# A minibinder against a right-handed beta helix protein

The target is a right-handed beta helix domain-containing protein from Acetobacter fabarum, or possibly one domain of it. The binder is a 68-residue minibinder.

Target sequence: MTLIGEKSGNGFNIILGGAAELTGSDVSNFGIGVNVNGGNAMLDNLISHENTGDGIVADGGRISGSNVSAQHNGGFGIHALHNGNVTIFKSLTKIFANKAGNAASDTSGEKNGFHHEASSVFID

Starting binder: MKYILRYKDRETGEDKEITLPRPPSNRPGDAFNISAGILYPDSSGELRAIKRVRIYEEDDDTVIEILD

Backbone model:
């Protein structure tokens, strides 16, 4: 599926406990390509690119998946904040050329302890 | 290209589908909104939540399958 925005808003907006499994999407020209705010998303074969802001955001939400790309975004490629979590596989070479950086998280977690206040991004 | 909502009839358990006029969104500028607050009337007029879904492509059509 191909979603092309008008330089603002969200391609996919998963919020308020929403849960979606997304397969085979190409998302561009939004403010944020994929926004998960207090929801849950599984992404498979997805590219978020050339958005004016971040490509993919976990804002207190959880994102998992494989073969995920974030490229040429005006903000970060992958951004986790407010205890957001991103864990994606088969994606390491597919996150590049994002203006603010390829990945960011607002982490403040304890190193050897259990911590619920930290955001994380794992890309393999 | 079409947007197809797939669901199970709550009384019969039969698989049903309807064609949506547009992607499910209640916010200007958003293409897809997935939350408990997005309701769509099915073919019987019953409101269905687009809250827990699988979204994929089938023969150039986009399918939104309700999982509950």
């Amino acid at each position: 599926m191909t979603l092309i925005g008008e330089k603002s808003g969200n391609g996919f907006n998963i919020i308020l406990g929403g849960a979606a499994e997304l397969t085979g999407s190409d998302v561009s020209n939004f403010g944020i390509g994929v926004n998960v705010n207090g929801g849950n998303a599984m992404l498979d074969n997805l590219i978020s690119h050339e958005n004016t802001g971040d490509g993919i955001v976990a804002d207190g939400g959880r994102i998992s998946g494989s073969n995920v790309s974030a490229q040429h975004n005006g903000g970060f490629g992958i951004h986790a904040l407010h205890n957001g979590n991103v864990t994606i596989f088969k994606s390491l070479t597919k996150i590049f050329a994002n203006k603010a950086g390829n990945a960011a998280s607002d982490t403040s977690g304890e190193k050897n302890g259990f911590h619920h206040e930290a955001s994380s991004v794992f890309i393999d | 290209m079409k947007y197809i909502l797939r669901y199970k009839d709550r009384e019969t358990g039969e698989d049903k589908e309807i064609t949506l006029p547009r992607p499910p969104s209640n916010r200007p500028g958003d293409a897809f909104n997935i939350s408990a607050g997005i309701l769509y009337p099915d073919s019987s007029g019953e409101l269905r939540a687009i809250k827990r879904v699988r979204i994929y492509e089938e023969d150039d059509d986009t399918v939104i399958e309700i999982l509950d």

The site lies near the target's N-terminus, where strands and glycine-rich loops offer backbone for pairing. In the starting design, binder residues 31 to 34, in and beside strand 3, pair with the target backbone between Asn10 and Ile15. Binder residues 51 to 55, in and beside strand 6, pair with the target between Ala19 and Thr23.

All structures and outcomes here are computed, and none is measured. Each variant is compared with the parent sequence, meaning the best design so far. Residues belong to the binder unless assigned to the target.

## 1. Tyr3Trp

If Tyr3Trp is made in this binder, predicted binding goes down sharply. Tyr3, in strand 1, has no steady contact with the target, yet with tryptophan the binder cannot be placed reliably. The larger ring may disturb the binder's own packing, but the contacts offer no explanation.

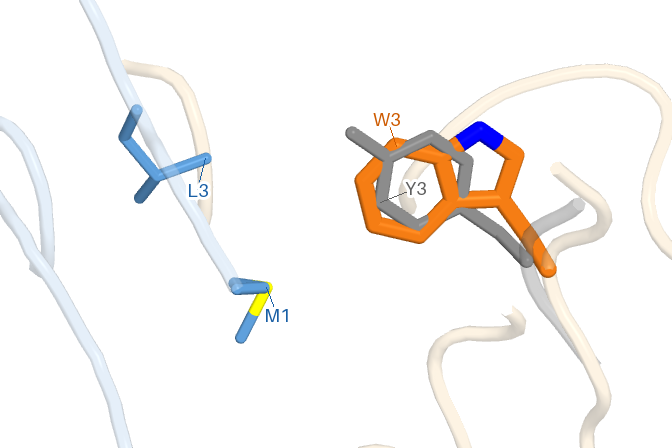
Tyr3Trp, with the old side chain in gray, the new one in orange, and target Met1 and Leu3 in blue. Dashes in these pictures mark polar contacts in a single prediction; the text counts only contacts that most of the models share.

## 2. Val53Ile and Glu57Arg

The binder is changed by Val53Ile and Glu57Arg, and predicted binding is impaired. In strand 6, Val53 pairs with the backbone of target Ala19 and Glu21 and rests against target Ala20, while Glu57 only grazes target Met1. The variant's placement is uncertain. Either added bulk or the reversed charge could be responsible.

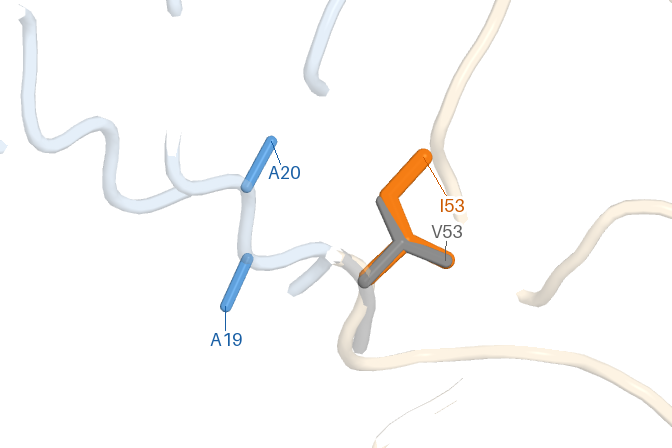
Val53Ile beside target Ala19 and Ala20.

## 3. Ser35Val and Lys51Tyr

The interaction made by the variant with Ser35Val and Lys51Tyr is predicted to lose strength against the parent sequence. Both are loop positions: Ser35 lies against target Ile15, and Lys51 pairs with the backbone of target Ala19. No dependable binding geometry emerges, so the cost of either less polar side chain cannot be traced.

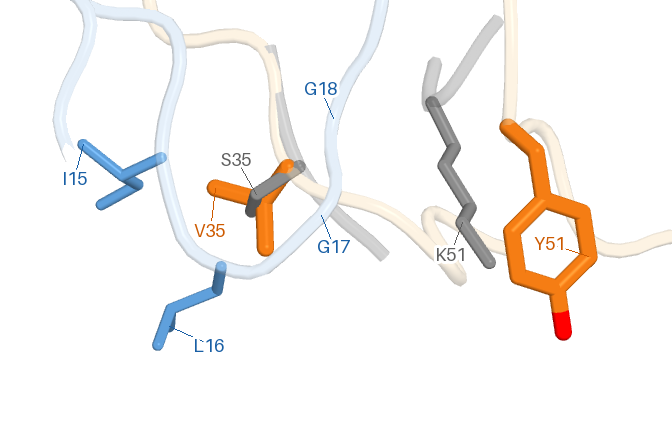
Ser35Val and Lys51Tyr with target Ile15, Leu16, Gly17 and Gly18.

## 4. Ile34Val and Ser35Asn

When Ile34Val and Ser35Asn are modelled, the complex is stabilized. Val34 preserves the backbone pairing with target Asn13 and Ile15 and the contact with target Ile14 and Gly18, though it no longer reaches target Ala20. Where serine leans on target Ile15, Asn35 hydrogen bonds to the backbone of target Ile15 and Leu16 and sits against target Gly18.

Elsewhere, Tyr3, Ile55 and Glu57 engage target Met1, while Phe32 loses target Leu3. An amide plausibly suits the exposed peptide groups of the target loop, but neither swap can be credited alone. Both are carried forward.

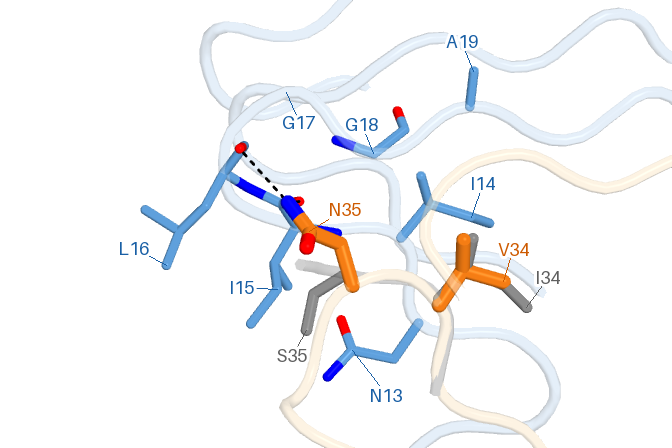
Ile34Val and Ser35Asn along the target stretch from Asn13 to Ala19.

## 5. Glu57Arg

The model says Glu57Arg weakens the interface. Glu57 hydrogen bonds to the backbone of target Met1, whereas arginine only brushes that residue. A carboxylate can accept a hydrogen bond and should suit the positive amino terminus of the modelled chain. Arginine offers neither property, which probably explains the loss.

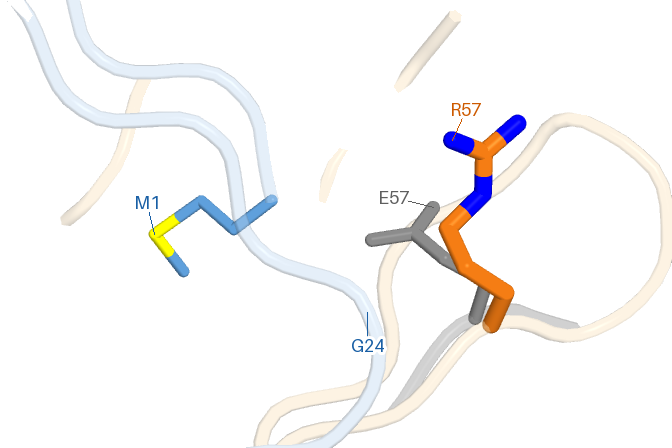
Glu57Arg near target Met1 and Gly24.

## 6. Asn35Tyr and Arg54Asn

With Asn35Tyr and Arg54Asn in the binder, predicted binding falls steeply. In the parent sequence, Asn35 bonds to the backbone of target Ile15 and Leu16, and Arg54 lies along target Glu21. The variant has no reliable bound arrangement. Tyrosine may crowd the loop, and asparagine at 54 removes a positive charge beside an acid.

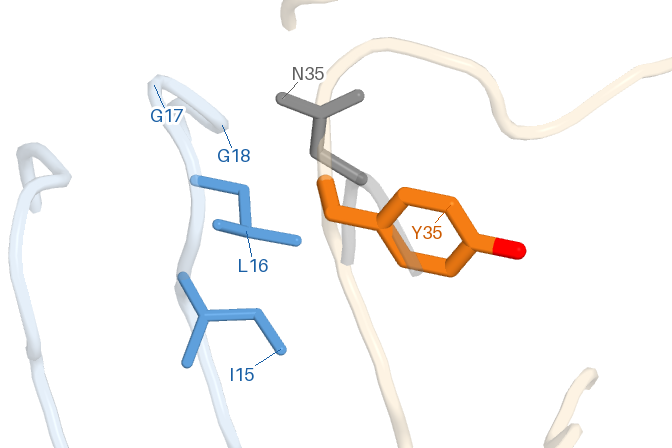
Asn35Tyr beside target Ile15, Leu16, Gly17 and Gly18.

## 7. Gly29Asp and Lys51Val

The binder receives Gly29Asp and Lys51Val, and the predicted result is weaker binding. Gly29 only skims the target around Gly9, while Asp29 forms a backbone hydrogen bond with target Asn10. Val51 retains lysine's backbone pairing with target Ala19.

Although some nearby packing is gained, Asp30 loses its bond to the backbone of target Asn10, and Asn35 loses its bonds to target Ile15 and Leu16. The new contacts apparently fail to repay those displaced.

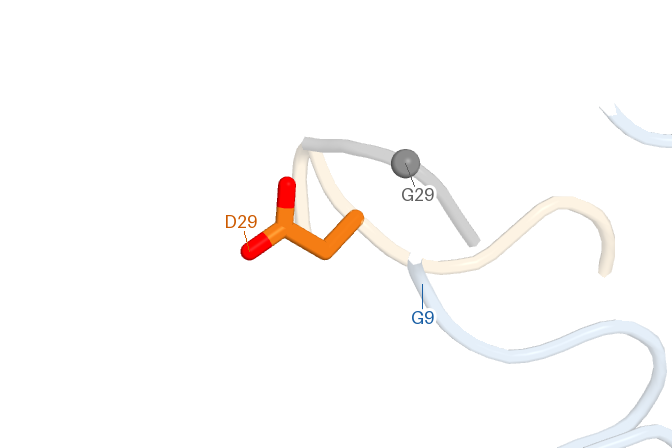
Gly29Asp next to target Gly9.

## 8. Arg52Gln and Arg54Ala

The variant with Arg52Gln and Arg54Ala is predicted to bind far more weakly than the parent sequence. These strand 6 arginines cover target Ala19 and Glu21, respectively, and their shorter replacements scarcely reach them. A new hydrogen bond from Asn33 to target Asn13 does not compensate. Lost reach and lost positive charge may both matter.

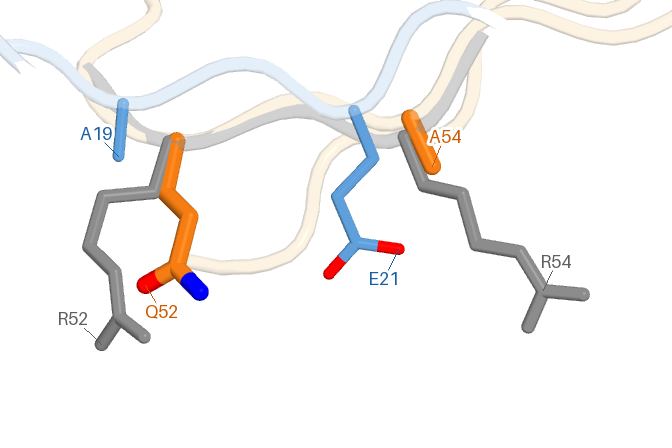
Arg52Gln and Arg54Ala with target Ala19 and Glu21.

## 9. Pro23Lys and Glu57Phe

Modelled with Pro23Lys and Glu57Phe, the complex is strongly destabilized. Both original residues meet target Met1, the loop proline through packing and the glutamate through a hydrogen bond to its backbone. The variant cannot be positioned with confidence. Phenylalanine cannot supply that bond, and lysine may loosen a loop that proline restrains.

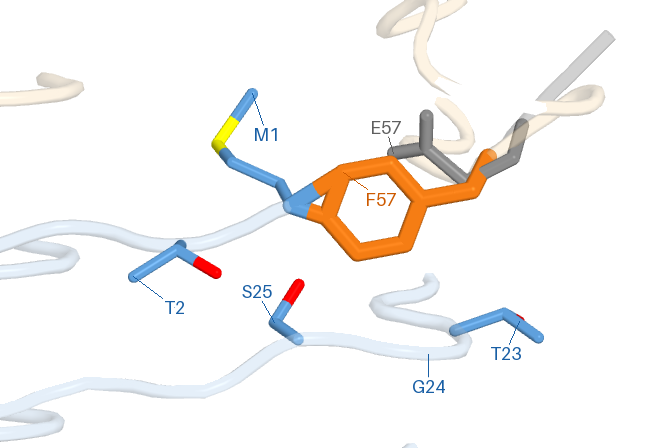
Glu57Phe among target Met1, Thr2, Thr23, Gly24 and Ser25.

## 10. Val34Ala

According to the model, Val34Ala greatly weakens the interface. Alanine still pairs with target Asn13 and touches target Ile14, but loses valine's backbone bond to target Ile15 and its contact with target Gly18. Neighbouring residues gain contacts, while Phe32 loses target Met1. A beta-branched side chain probably both fills this space and favors the extended backbone needed for pairing.

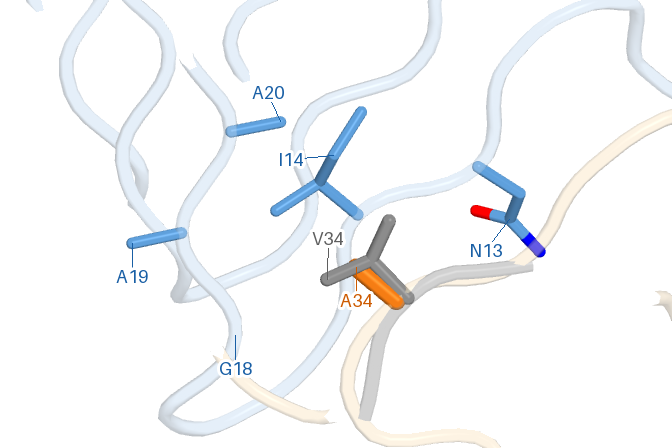
Val34Ala with target Asn13, Ile14, Gly18, Ala19 and Ala20.

## 11. Asp15Ile

If Asp15Ile is introduced, predicted binding goes up. Neither side chain at this strand 2 position makes steady contact with the target, and Ile55 loses its contact with target Met1, so the contacts do not explain the gain. Isoleucine favors strands more than aspartate does and may steady the binder's fold. The swap joins the parent sequence.

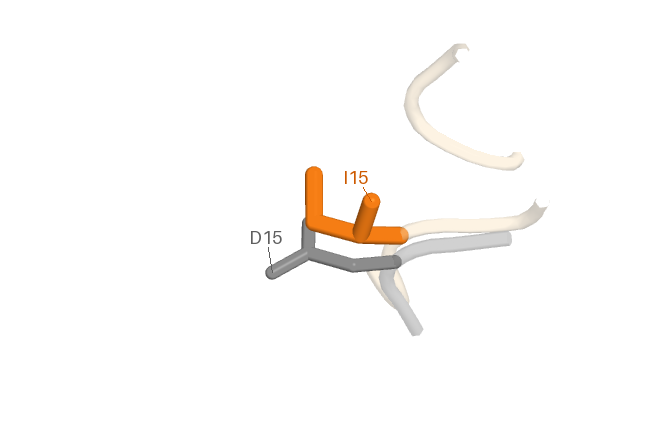
Asp15Ile, with no target residue close enough to be drawn.

## 12. Phe32Leu

The binder is changed by Phe32Leu, and a drop in predicted binding follows. Leucine retains the strand 3 backbone bonds to target Gly11 and Asn13 and still meets target Met1 and Phe12, while Asn35 loses contact with target Gly18. The broad aromatic ring probably fills this nonpolar patch better, even though its partners are the same.

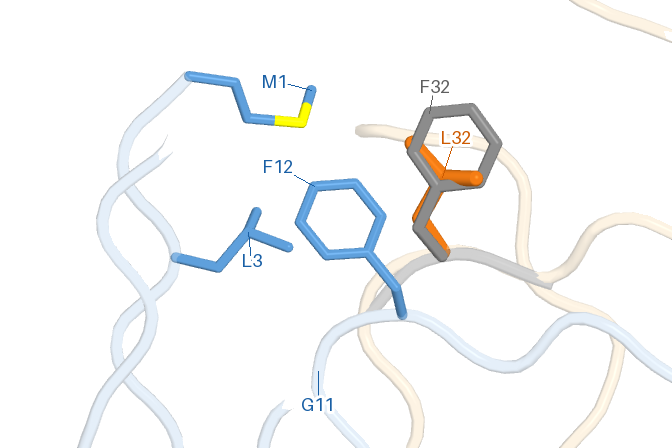
Phe32Leu with target Met1, Leu3, Gly11 and Phe12.

## 13. Arg54His

The computed interaction of the Arg54His variant loses strength against the parent sequence. Arg54 here forms a salt bridge with target Glu21. Histidine stays against that glutamate and hydrogen bonds to target Thr23, but the bridge disappears. Contacts also shift around Val34 and Asn35, the latter losing its bond to target Leu16. A shorter, mostly neutral side chain seems a poorer partner for the acid.

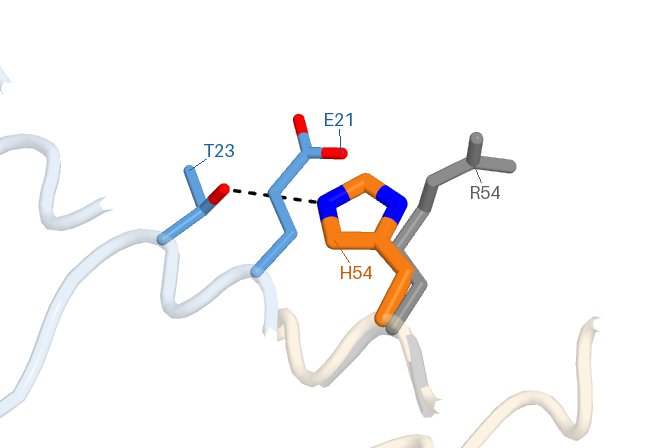
Arg54His beside target Glu21 and Thr23.

## 14. Ala31Gln and Ala36Trp

When Ala31Gln and Ala36Trp are modelled, the complex is greatly destabilized. Ala31 nestles among target Leu3, Gly11 and Phe30. Glutamine adds a hydrogen bond to the backbone of target Ile4 but gives up both packing and backbone pairing with target Gly11. Ala36 grazes target Ile15, while Trp36 finds no steady partner. Crowding at position 31 is plausible, though the swaps are not separated.

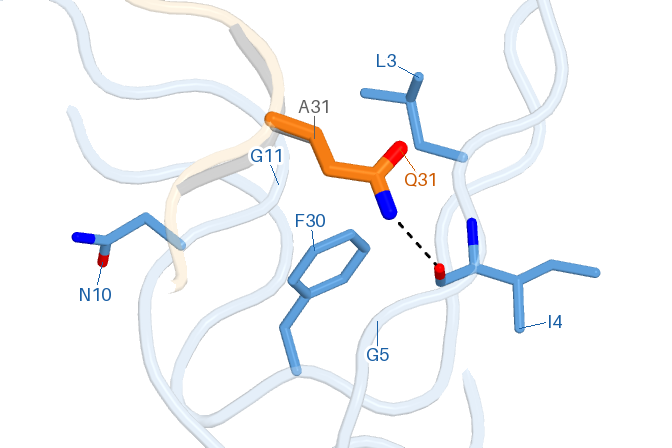
Ala31Gln among target Leu3, Ile4, Asn10, Gly11 and Phe30.

## 15. Tyr3Ser and Lys51Phe

The model indicates that Tyr3Ser with Lys51Phe weakens the interface severely. In the parent sequence, Tyr3 rests on target Met1 and Lys51 pairs with target Ala19. The variant's position on the target is unresolved. Serine may be too small to replace the ring, and phenylalanine may be ill suited to the loop.

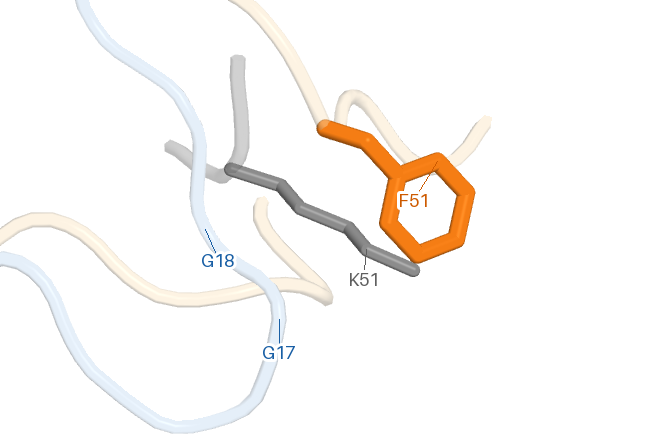
Lys51Phe near target Gly17 and Gly18.

## 16. Asp30Val and Arg54Ile

If Asp30Val and Arg54Ile are made together, predicted binding drops sharply. Asp30 hydrogen bonds to target Asn10 and Asn13, whereas valine merely lies against the latter. Ile54 touches target Glu21 but cannot form arginine's salt bridge. Despite new contacts from Pro23, Gly29 and Asn33, nonpolar side chains seem to leave these polar target groups poorly satisfied.

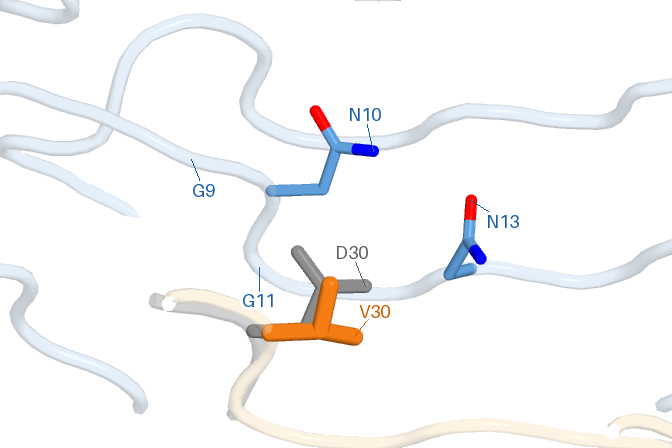
Asp30Val with target Gly9, Asn10, Gly11 and Asn13.

## 17. Val34Glu

The binder takes Val34Glu, and predicted binding is severely impaired. Valine sits against target Ile14 and Gly18 in the paired strand, and with glutamate no trustworthy complex emerges. Burying a charge there is probably costly. Together with Val34Ala, this suggests that the position needs both nonpolar character and sufficient bulk.

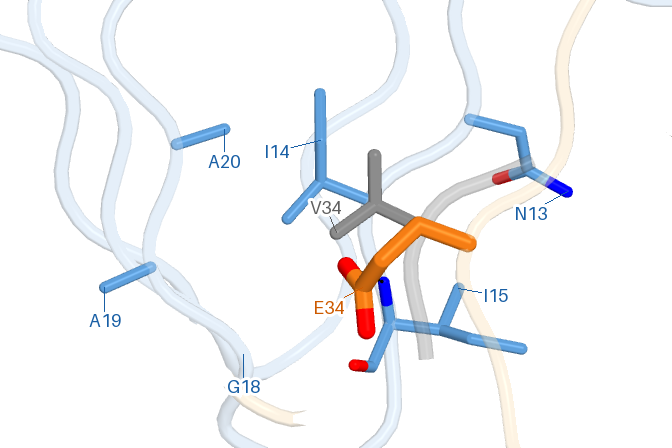
Val34Glu among target Asn13, Ile14, Ile15, Gly18 and Ala20.

## 18. Arg10Lys and Arg22Lys

The interaction made by the variant with Arg10Lys and Arg22Lys is predicted to gain strength over the parent sequence. Both swaps preserve charge at loop positions that have no steady target contact before or after. Neighbouring Pro23 settles against target Met1, hinting at a loop adjustment, but the contacts give no direct explanation. Both swaps are kept.

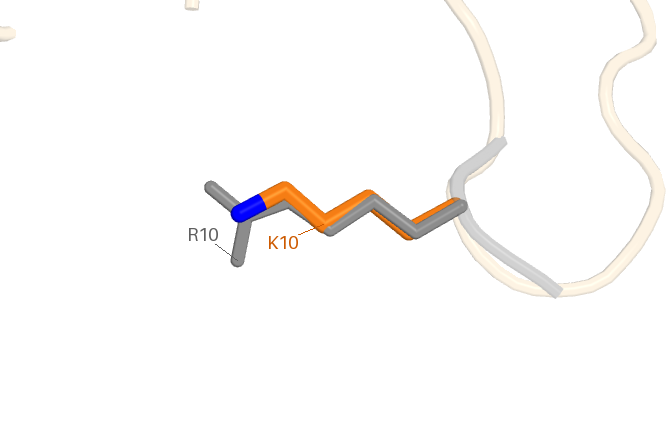
Arg10Lys, with no target residue near enough to be shown.

## What the target wants from a binder

The best design carries Arg10Lys, Asp15Ile, Arg22Lys, Ile34Val and Ser35Asn. It is predicted to bind far better than the starting binder, and its interface is modelled with confidence.

Final binder: MKYILRYKDKETGEIKEITLPKPPSNRPGDAFNVNAGILYPDSSGELRAIKRVRIYEEDDDTVIEILD

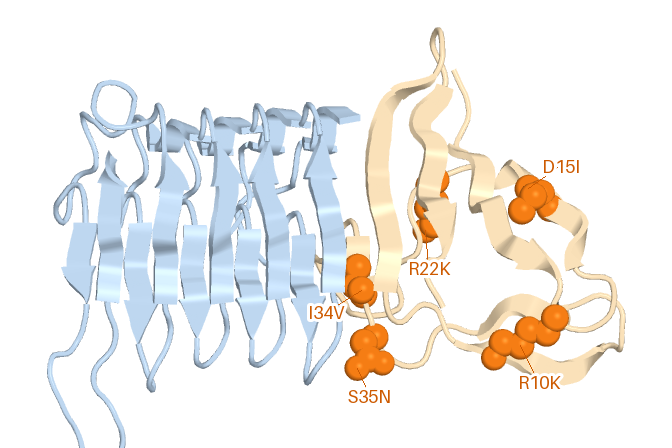
The whole final complex, with the target in pale blue, the binder in pale orange and side chains that differ from the start as orange spheres.

The predictions favor backbone pairing along both target segments, Asn10 to Ile15 and Ala19 to Thr23, supported by closely fitted nonpolar side chains. In the binder these are a small alanine at 31, an aromatic ring at 32 and a compact branched residue at 34, with Val53 and Ile55 along strand 6. Tyr3, Pro23 and Thr62 gather around target Met1.

Around that core, the predictions favor matched polar partners: Asp30 for target Asn10 and Asn13, Asn35 for the target backbone at Leu16, Arg54 for target Glu21, and Glu57 for the backbone of target Met1. Single swaps support the preferences at 32, 34, 54 and 57, while the rest depend on paired swaps or contacts alone. Positions away from the interface, such as 15, can also improve predicted binding.

The predictions disfavor shrinking Val34 to alanine or charging it, replacing the ring at 32 with leucine, removing the positive charge at 54 and reversing the charge at 57. Every variant with a nonpolar or aromatic residue at 51 also fares worse, though always alongside another swap. A new hydrogen bond is a poor bargain in these models when it displaces established backbone bonds or a salt bridge.